# Designing a minibinder against bacterial glycerol-3-phosphate cytidylyltransferase

Target, glycerol-3-phosphate cytidylyltransferase: MKKVITYGTFDLLHPGHIHLLRRARALGDYLIVGVSTDDFNHKKNKNAFHNYADRRTIVEAIRYVDQVIPETSWEQKPDDILTYDIDIFVMGDDWRGQFDDLKTYCDVVYLPRTTGISTSKIKKSHLF

Starting binder: MLTPEEERARELYEMGAGEVAPLVPGYLRQREKHGDKAKDKVLRTYRKSLSPEMAEIYLEYLEIRAAQLKREAQ

The two are predicted to dock like this:
Amino acid sequence: MKKVITYGTFDLLHPGHIHLLRRARALGDYLIVGVSTDDFNHKKNKNAFHNYADRRTIVEAIRYVDQVIPETSWEQKPDDILTYDIDIFVMGDDWRGQFDDLKTYCDVVYLPRTTGISTSKIKKSHLF
Amino acid sequence: MLTPEEERARELYEMGAGEVAPLVPGYLRQREKHGDKAKDKVLRTYRKSLSPEMAEIYLEYLEIRAAQLKREAQ
Repeated sequence: MKKVITYGTFDLLHPGHIHLLRRARALGDYLIVGVSTDDFNHKKNKNAFHNYADRRTIVEAIRYVDQVIPETSWEQKPDDILTYDIDIFVMGDDWRGQFDDLKTYCDVVYLPRTTGISTSKIKKSHLF
Repeated sequence: MLTPEEERARELYEMGAGEVAPLVPGYLRQREKHGDKAKDKVLRTYRKSLSPEMAEIYLEYLEIRAAQLKREAQ
């Protein structure tokens, strides 16, 4: 089983969120989504419109999502990759390069927000 | 005068493991939480893209430096 993980606040859900999650799920067999808690958003100087419990409920209902876990810290990602034996870590392309230290533990993929997602872009991201 | 362990770390650094030097603190934290699971995951990951020799060099460096960092923190 190939496990995929991605993270975000997922506030005020819109089609872009759904496209990202669908593309992430397509990379493997099981998608885990880390949803930022209210406390972690506060540490990031962010306030979500919906609280964590509601955002979790919404994300859990998305058919591409197999499991939701809380995102509580910046340091959590390597822990989660090891705990859940993650094969692919995915973020939107705006984050390109910022999670490359996770390449020590699994594949790291940055997905473009445009319709330009392609097998060759995904393969290039997987080379590191 | 370097200890044998410090000399080995310097040798590995010069053989290419310097690439992973910034990762040592994170690796220590994962090694402490997950034990051999962290070590095994790192080795599997490096073997996807590196020669077997370089994967072992990277891993040995991480192990030595993490152990050193742990002792320094005590």

All structures and binding effects here are model predictions, and experiments might show something different.

## Y46H

Tyr46, in the binder's third helix, packed against the target's Thr104 and hydrogen-bonded to it. Swapping it for histidine was predicted to destabilize the complex severely. The mutant had no reliable binding pose, perhaps because the smaller, more polar ring covered Thr104 poorly.

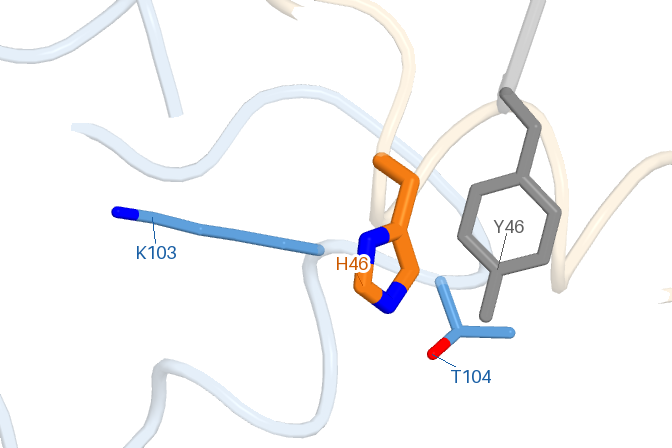
Y46H overlaid on the parent's pose near Lys103 and Thr104, with the old side chain gray, the new one orange and target residues blue. Dashes in these pictures mark polar contacts in a single prediction; the discussion ignores those that don't recur across predictions.

## R29G/S49W

Arg29, in the second helix, formed a salt bridge with the target's Asp79 and a hydrogen bond to the backbone of Glu75, while Ser49 had no stable contact. With glycine and tryptophan in their places, computed binding went down sharply. No dependable pose emerged. Glycine removes the charge and tends to weaken helices, while tryptophan adds bulk, so either could have been responsible.

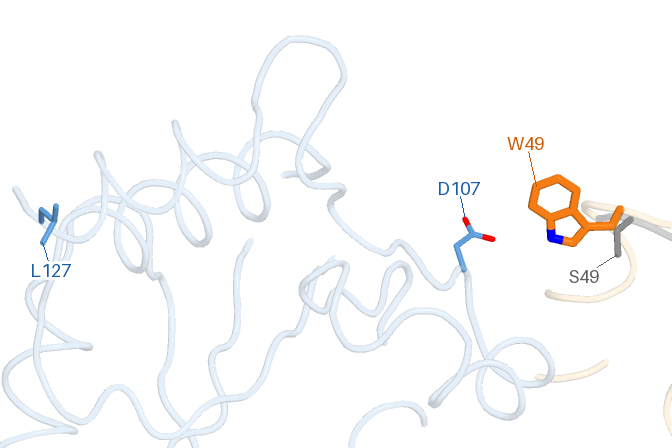
S49W with the target's Asp107 and Leu127.

## V42M

The third helix's Val42 rested on the target's Thr104 and Tyr105. Methionine here was predicted to be highly damaging. The binder could not be placed with confidence, suggesting that a longer side chain did not fit.

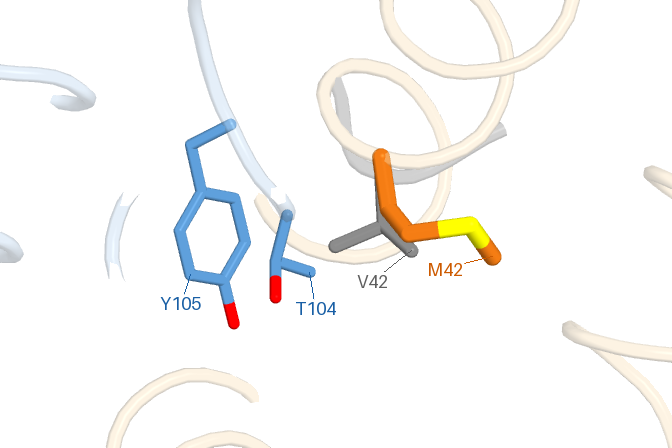
V42M beside the target's Thr104 and Tyr105.

## K33E/K48I

These swaps replaced lysines that formed salt bridges to the target, Lys33 with Asp79 and Lys48 with Asp107. The modelled interface deteriorated greatly, leaving no trustworthy pose. Glutamate would repel Asp79 and isoleucine cannot pair with Asp107, though their separate costs were unknown.

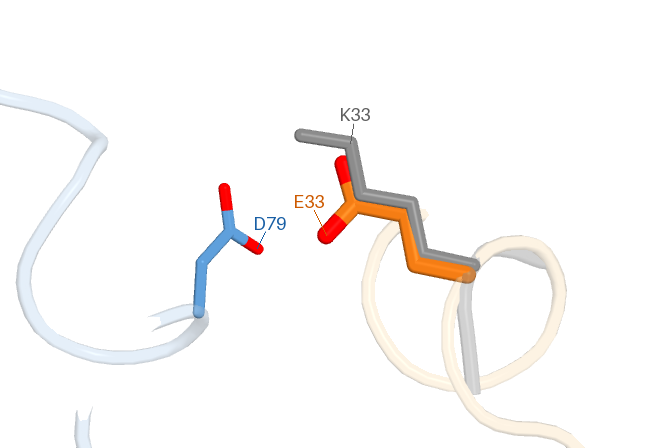
K33E overlaid on the parent's pose near the target's Asp79.

## T45V

Thr45, in the third helix, lay against the target's Thr104, Tyr105 and Cys106 and hydrogen-bonded to the Tyr105 backbone. With valine, computed binding went down. Val45 still touched Thr104 and Tyr105 but lost the bond and the Cys106 contact, and the binder's His34 replaced Gln30 in bonding to the target's Asp79. Valine resembles threonine in shape, so the missing hydroxyl probably mattered.

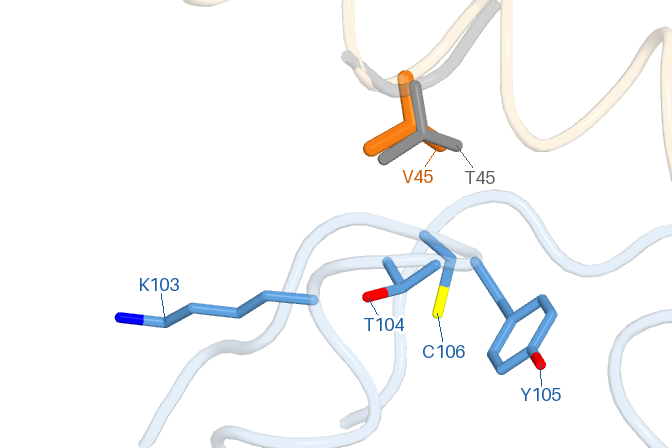
T45V with target residues Lys103 to Cys106.

## Y27I/K41L

Tyr27 only grazed the target's Tyr105. Lys41 packed on Leu82 and Tyr105, paired with Asp85 and hydrogen-bonded to the Ile86 backbone. Introducing isoleucine and leucine was predicted to destabilize the complex strongly, and the pose became uncertain. Leucine cannot make lysine's polar bonds to this target loop, although Y27I may also have contributed.

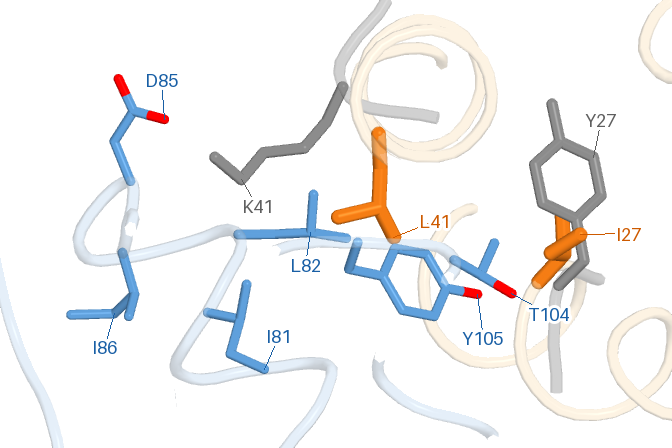
Y27I/K41L overlaid on the parent's pose near the target's Leu82, Asp85, Ile86 and Tyr105.

## V42I

This swap added one carbon to Val42, which packed on the target's Thr104 and Tyr105. Computed binding went down steeply, with no convincing pose. Together with V42M, this suggested a snug site with little room beyond valine.

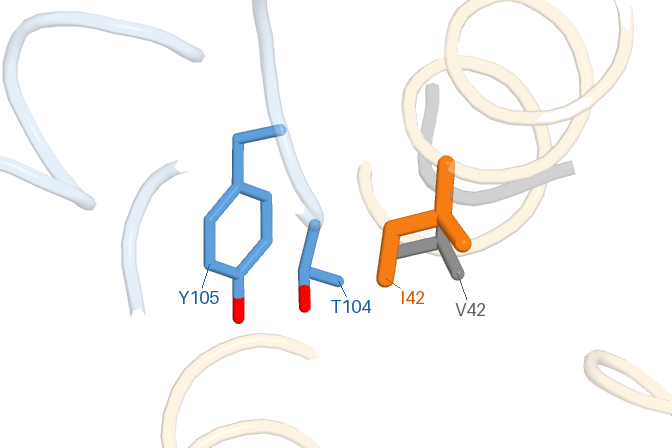
V42I beside the target's Thr104 and Tyr105.

## Q30E/K37Q

Gln30, in the second helix, lay against the target's Pro78, Leu82 and Tyr105 and hydrogen-bonded to Asp79, while Lys37 just brushed Leu82. Glutamate and glutamine at these positions were predicted to be very damaging. The mutant found no reliable pose. Both swaps made the binder more negative against an acidic surface, a plausible cause.

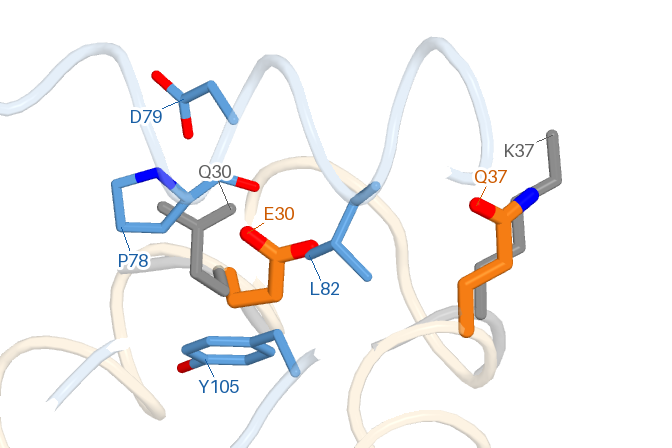
Q30E/K37Q overlaid on the parent's pose near the target's Pro78, Asp79, Leu82 and Tyr105.

## Q30M

Here methionine replaced Gln30, with its hydrogen bond to the target's Asp79 and its packing on Pro78, Leu82 and Tyr105. The modelled interface improved, and the mutant became the parent sequence. Met30 packed on all of those residues, while the binder's His34 took over the bond to Asp79. A flexible, nonpolar side chain probably suited this largely hydrophobic patch better than an amide.

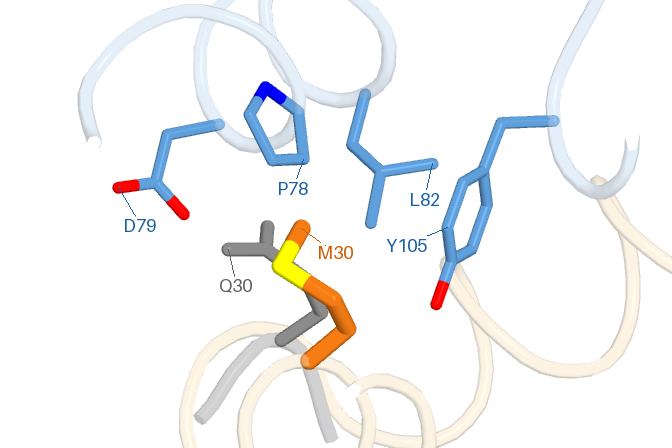
Q30M among the target's Pro78, Asp79, Leu82 and Tyr105.

## S49K

Ser49, in the third helix, had no lasting contact with the target. Lysine was predicted to be tolerated, with binding about unchanged, and was not carried forward. It reached the backbone of the target's Lys103, but an exposed hydrogen bond competes with water and may add little.

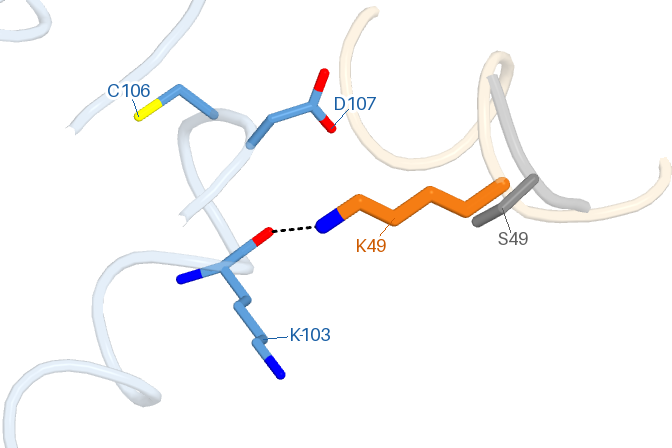
S49K near the target's Lys103, Cys106 and Asp107.

## Y27E

Tyr27, in the second helix, made only glancing contact with the target's Tyr105. Computed binding went down when it became glutamate. Glu27 touched Tyr105 just as lightly. The binder's Val42 lost its packing on Thr104, although Lys37 gained a bond to the target's Thr83 backbone. The ring may have supported neighboring side chains, or the added negative charge may have been unfavorable.

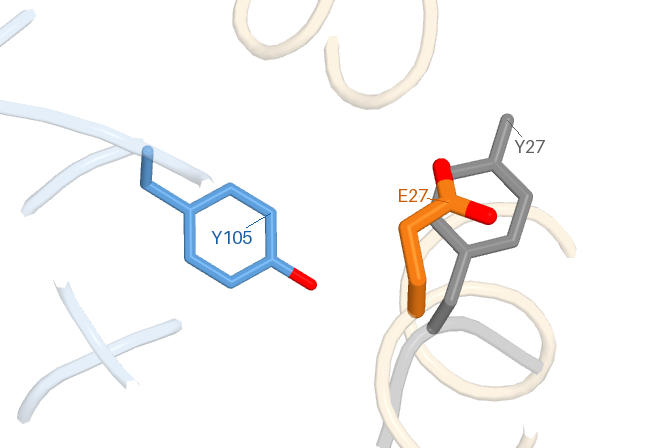
Y27E beside the target's Tyr105.

## A38V

Ala38, in the third helix, scarcely reached the target's Leu82. Valine was predicted to stabilize the complex, making Q30M/A38V the parent sequence. Val38 packed against Leu82, its extra methyl groups apparently filling space beside that hydrophobic side chain.

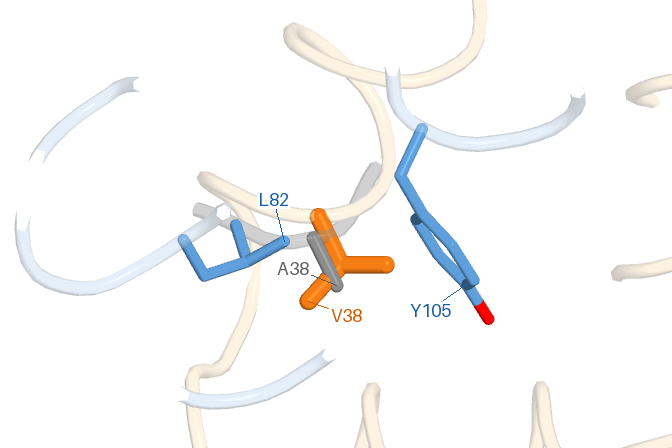
A38V with the target's Leu82 and Tyr105.

## L23F

Leu23, in the second helix, lay against the target's Asp101. Phenylalanine left computed binding essentially level, and the parent sequence stood. The ring kept the Asp101 contact without finding new partners, while the binder's Tyr46 lost its hydrogen bond to the target's Thr104.

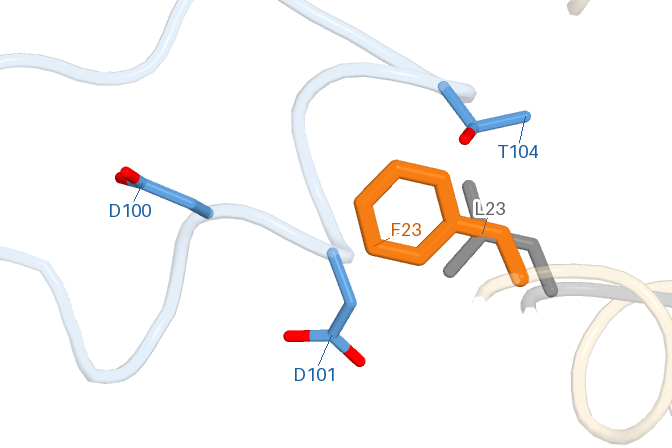
L23F near the target's Asp100, Asp101 and Thr104.

## M30A/K33M

Met30 covered the target's Pro78, Asp79, Leu82 and Tyr105, and Lys33 formed a salt bridge with Asp79. With alanine and methionine substituted, the modelled interface deteriorated drastically. No pose was dependable. The mutant gave up both nonpolar bulk and a positive charge, and either loss could explain the result.

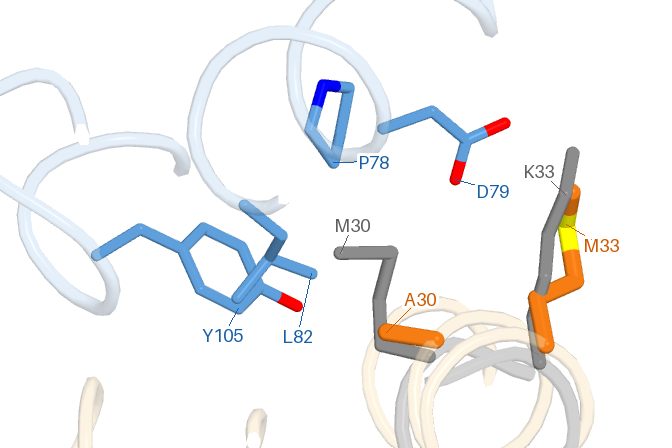
M30A/K33M with the target's Pro78, Asp79, Leu82 and Tyr105.

## H34S/K41E

His34 hydrogen-bonded to the target's Asp79 and packed on it and Leu82, while Lys41 engaged Leu82, Tyr105, Asp85 and the Ile86 backbone. Serine and glutamate were predicted to be severely damaging, and the binder's placement became unreliable. Glu41 would face the like-charged Asp85, and Ser34 was probably too short to stand in for histidine.

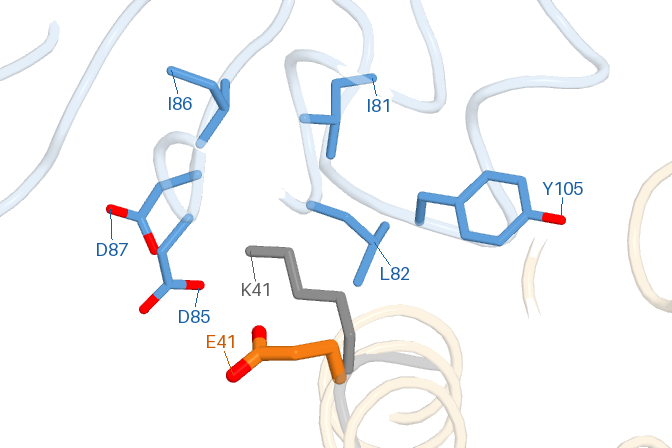
K41E overlaid on the parent's pose near the target's Leu82, Asp85, Ile86 and Tyr105.

## Y46L

Leucine replaced Tyr46, which packed on and hydrogen-bonded to the target's Thr104. This was predicted to destabilize the complex. Leu46 made no stable target contact. Like histidine, it is shorter than tyrosine, suggesting that the position needed the larger ring's reach.

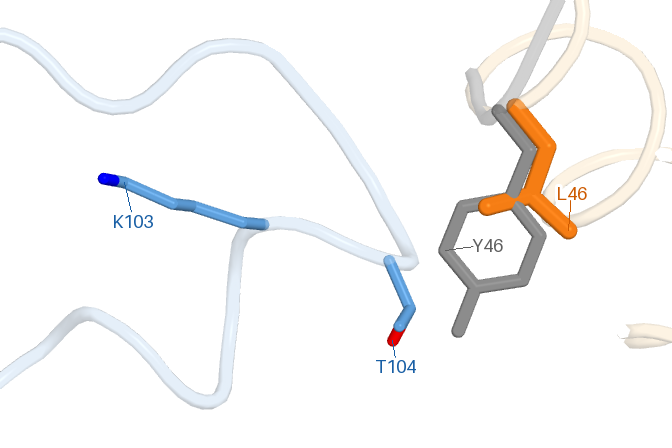
Y46L near the target's Lys103 and Thr104.

## L23F/T45N

Leu23 touched the target's Asp101, and Thr45 packed along Thr104 to Cys106 while bonding to the Tyr105 backbone. With phenylalanine and asparagine, computed binding went up, and both swaps joined the parent sequence.

Phe23 stayed on Asp101. Asn45 hydrogen-bonded to the backbones of Lys103 and Thr104 and packed on Tyr105 and Cys106. Elsewhere, the binder's Lys48 gained a bond to the target's Asp87 backbone, Met30 lost contact with Asp79, and Tyr46 lost its bond to Thr104. Because L23F alone had been neutral, T45N probably supplied the gain, alone or in concert with it. An amide is well suited to the free backbone carbonyls at the end of a target helix.

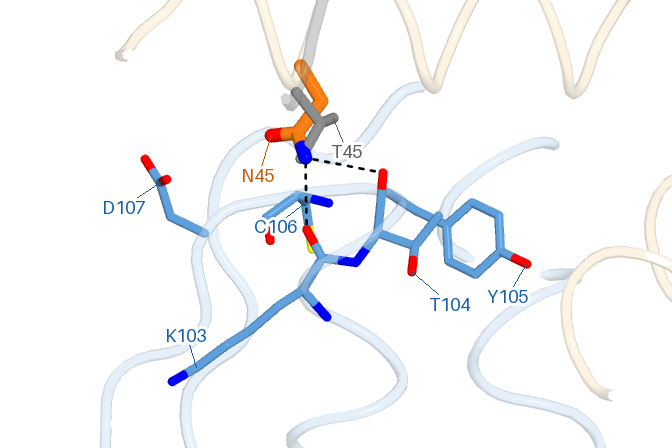
T45N with target residues Lys103 to Asp107.

## K48Y

Lys48, in the third helix, paired with the target's Asp107 and bonded to the Asp87 backbone. Tyrosine made computed binding go down sharply. Tyr48 exchanged both interactions for a hydrogen bond to the target's Lys2. The binder's Lys41 gained packing on Tyr105, while Lys37 lost it on Leu82. A neutral ring was apparently a poor substitute for a positive charge here.

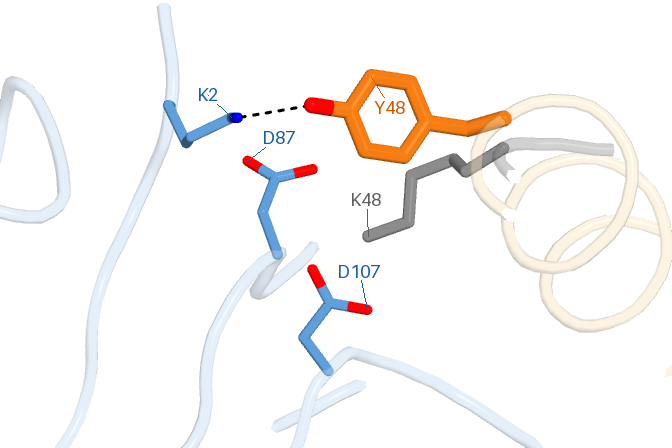
K48Y among the target's Lys2, Asp87 and Asp107.

## K41R

Lys41 packed on the target's Leu82 and Asp85, formed a salt bridge with Asp85 and bonded to the Ile86 backbone. With arginine, the modelled interface deteriorated. Arg41 kept the salt bridge, the Ile86 bond and the Leu82 contact, and added a bond to the Tyr105 backbone. The binder's Arg29 regained Glu75 and Asp79, and Met30 regained Asp79. Although Arg41 no longer packed on Asp85 and Lys48 lost its Asp87 bond, the contacts did not clearly explain the decline.

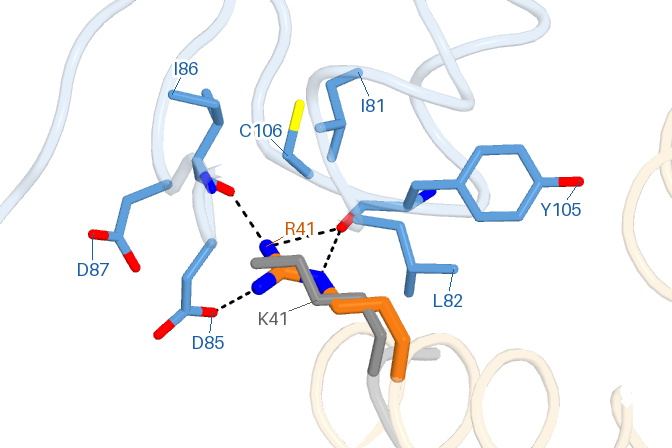
K41R with the target's Leu82, Asp85, Ile86 and Tyr105.

## The final design

The best design, L23F/Q30M/A38V/T45N, had a confidently modelled interface and was predicted to bind far better than the starting binder.

Final sequence: MLTPEEERARELYEMGAGEVAPFVPGYLRMREKHGDKVKDKVLRNYRKSLSPEMAEIYLEYLEIRAAQLKREAQ

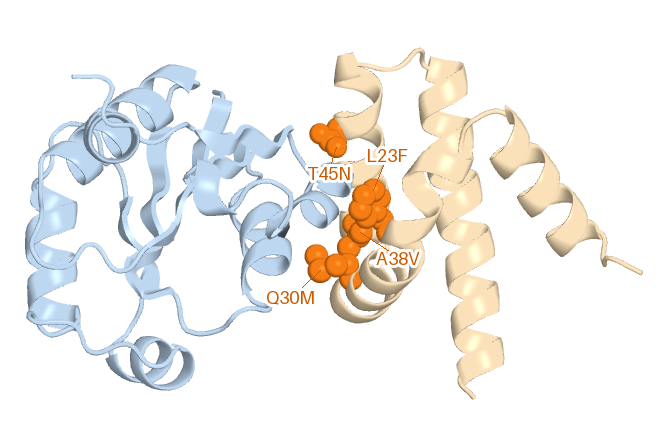
The final complex, with the target pale blue, the binder pale orange and side chains that differ from the start shown as orange spheres.

## What this target wants from a binder

The predictions favored nonpolar packing on the target's Pro78, Leu82, Thr104 and Tyr105, supplied by the binder's second and third helices. Methionine suited position 30, valine position 42 and tyrosine position 46. Valine also helped at 38, although its Leu82 contact was not a steady feature of the final model. Position 45 favored a polar side chain able to bond to the target backbone, with asparagine in the best design.

Around this core, the models favored positive charges facing target aspartates: Lys33 with Asp79, Lys41 and Arg44 with Asp85, and Lys48 with Asp107. The binder's His34 added a hydrogen bond to Asp79. The evidence was most direct for lysine at 41 and 48, since 33 and 34 changed only in double mutants and 44 never changed. Positions 23 and 49 tolerated phenylalanine and lysine, respectively.

The predictions argued against enlarging Val42, shortening Tyr46, making position 45 nonpolar, replacing Lys48 with a neutral residue, exchanging Lys41 even for arginine, and adding glutamates to the face that meets this acidic surface.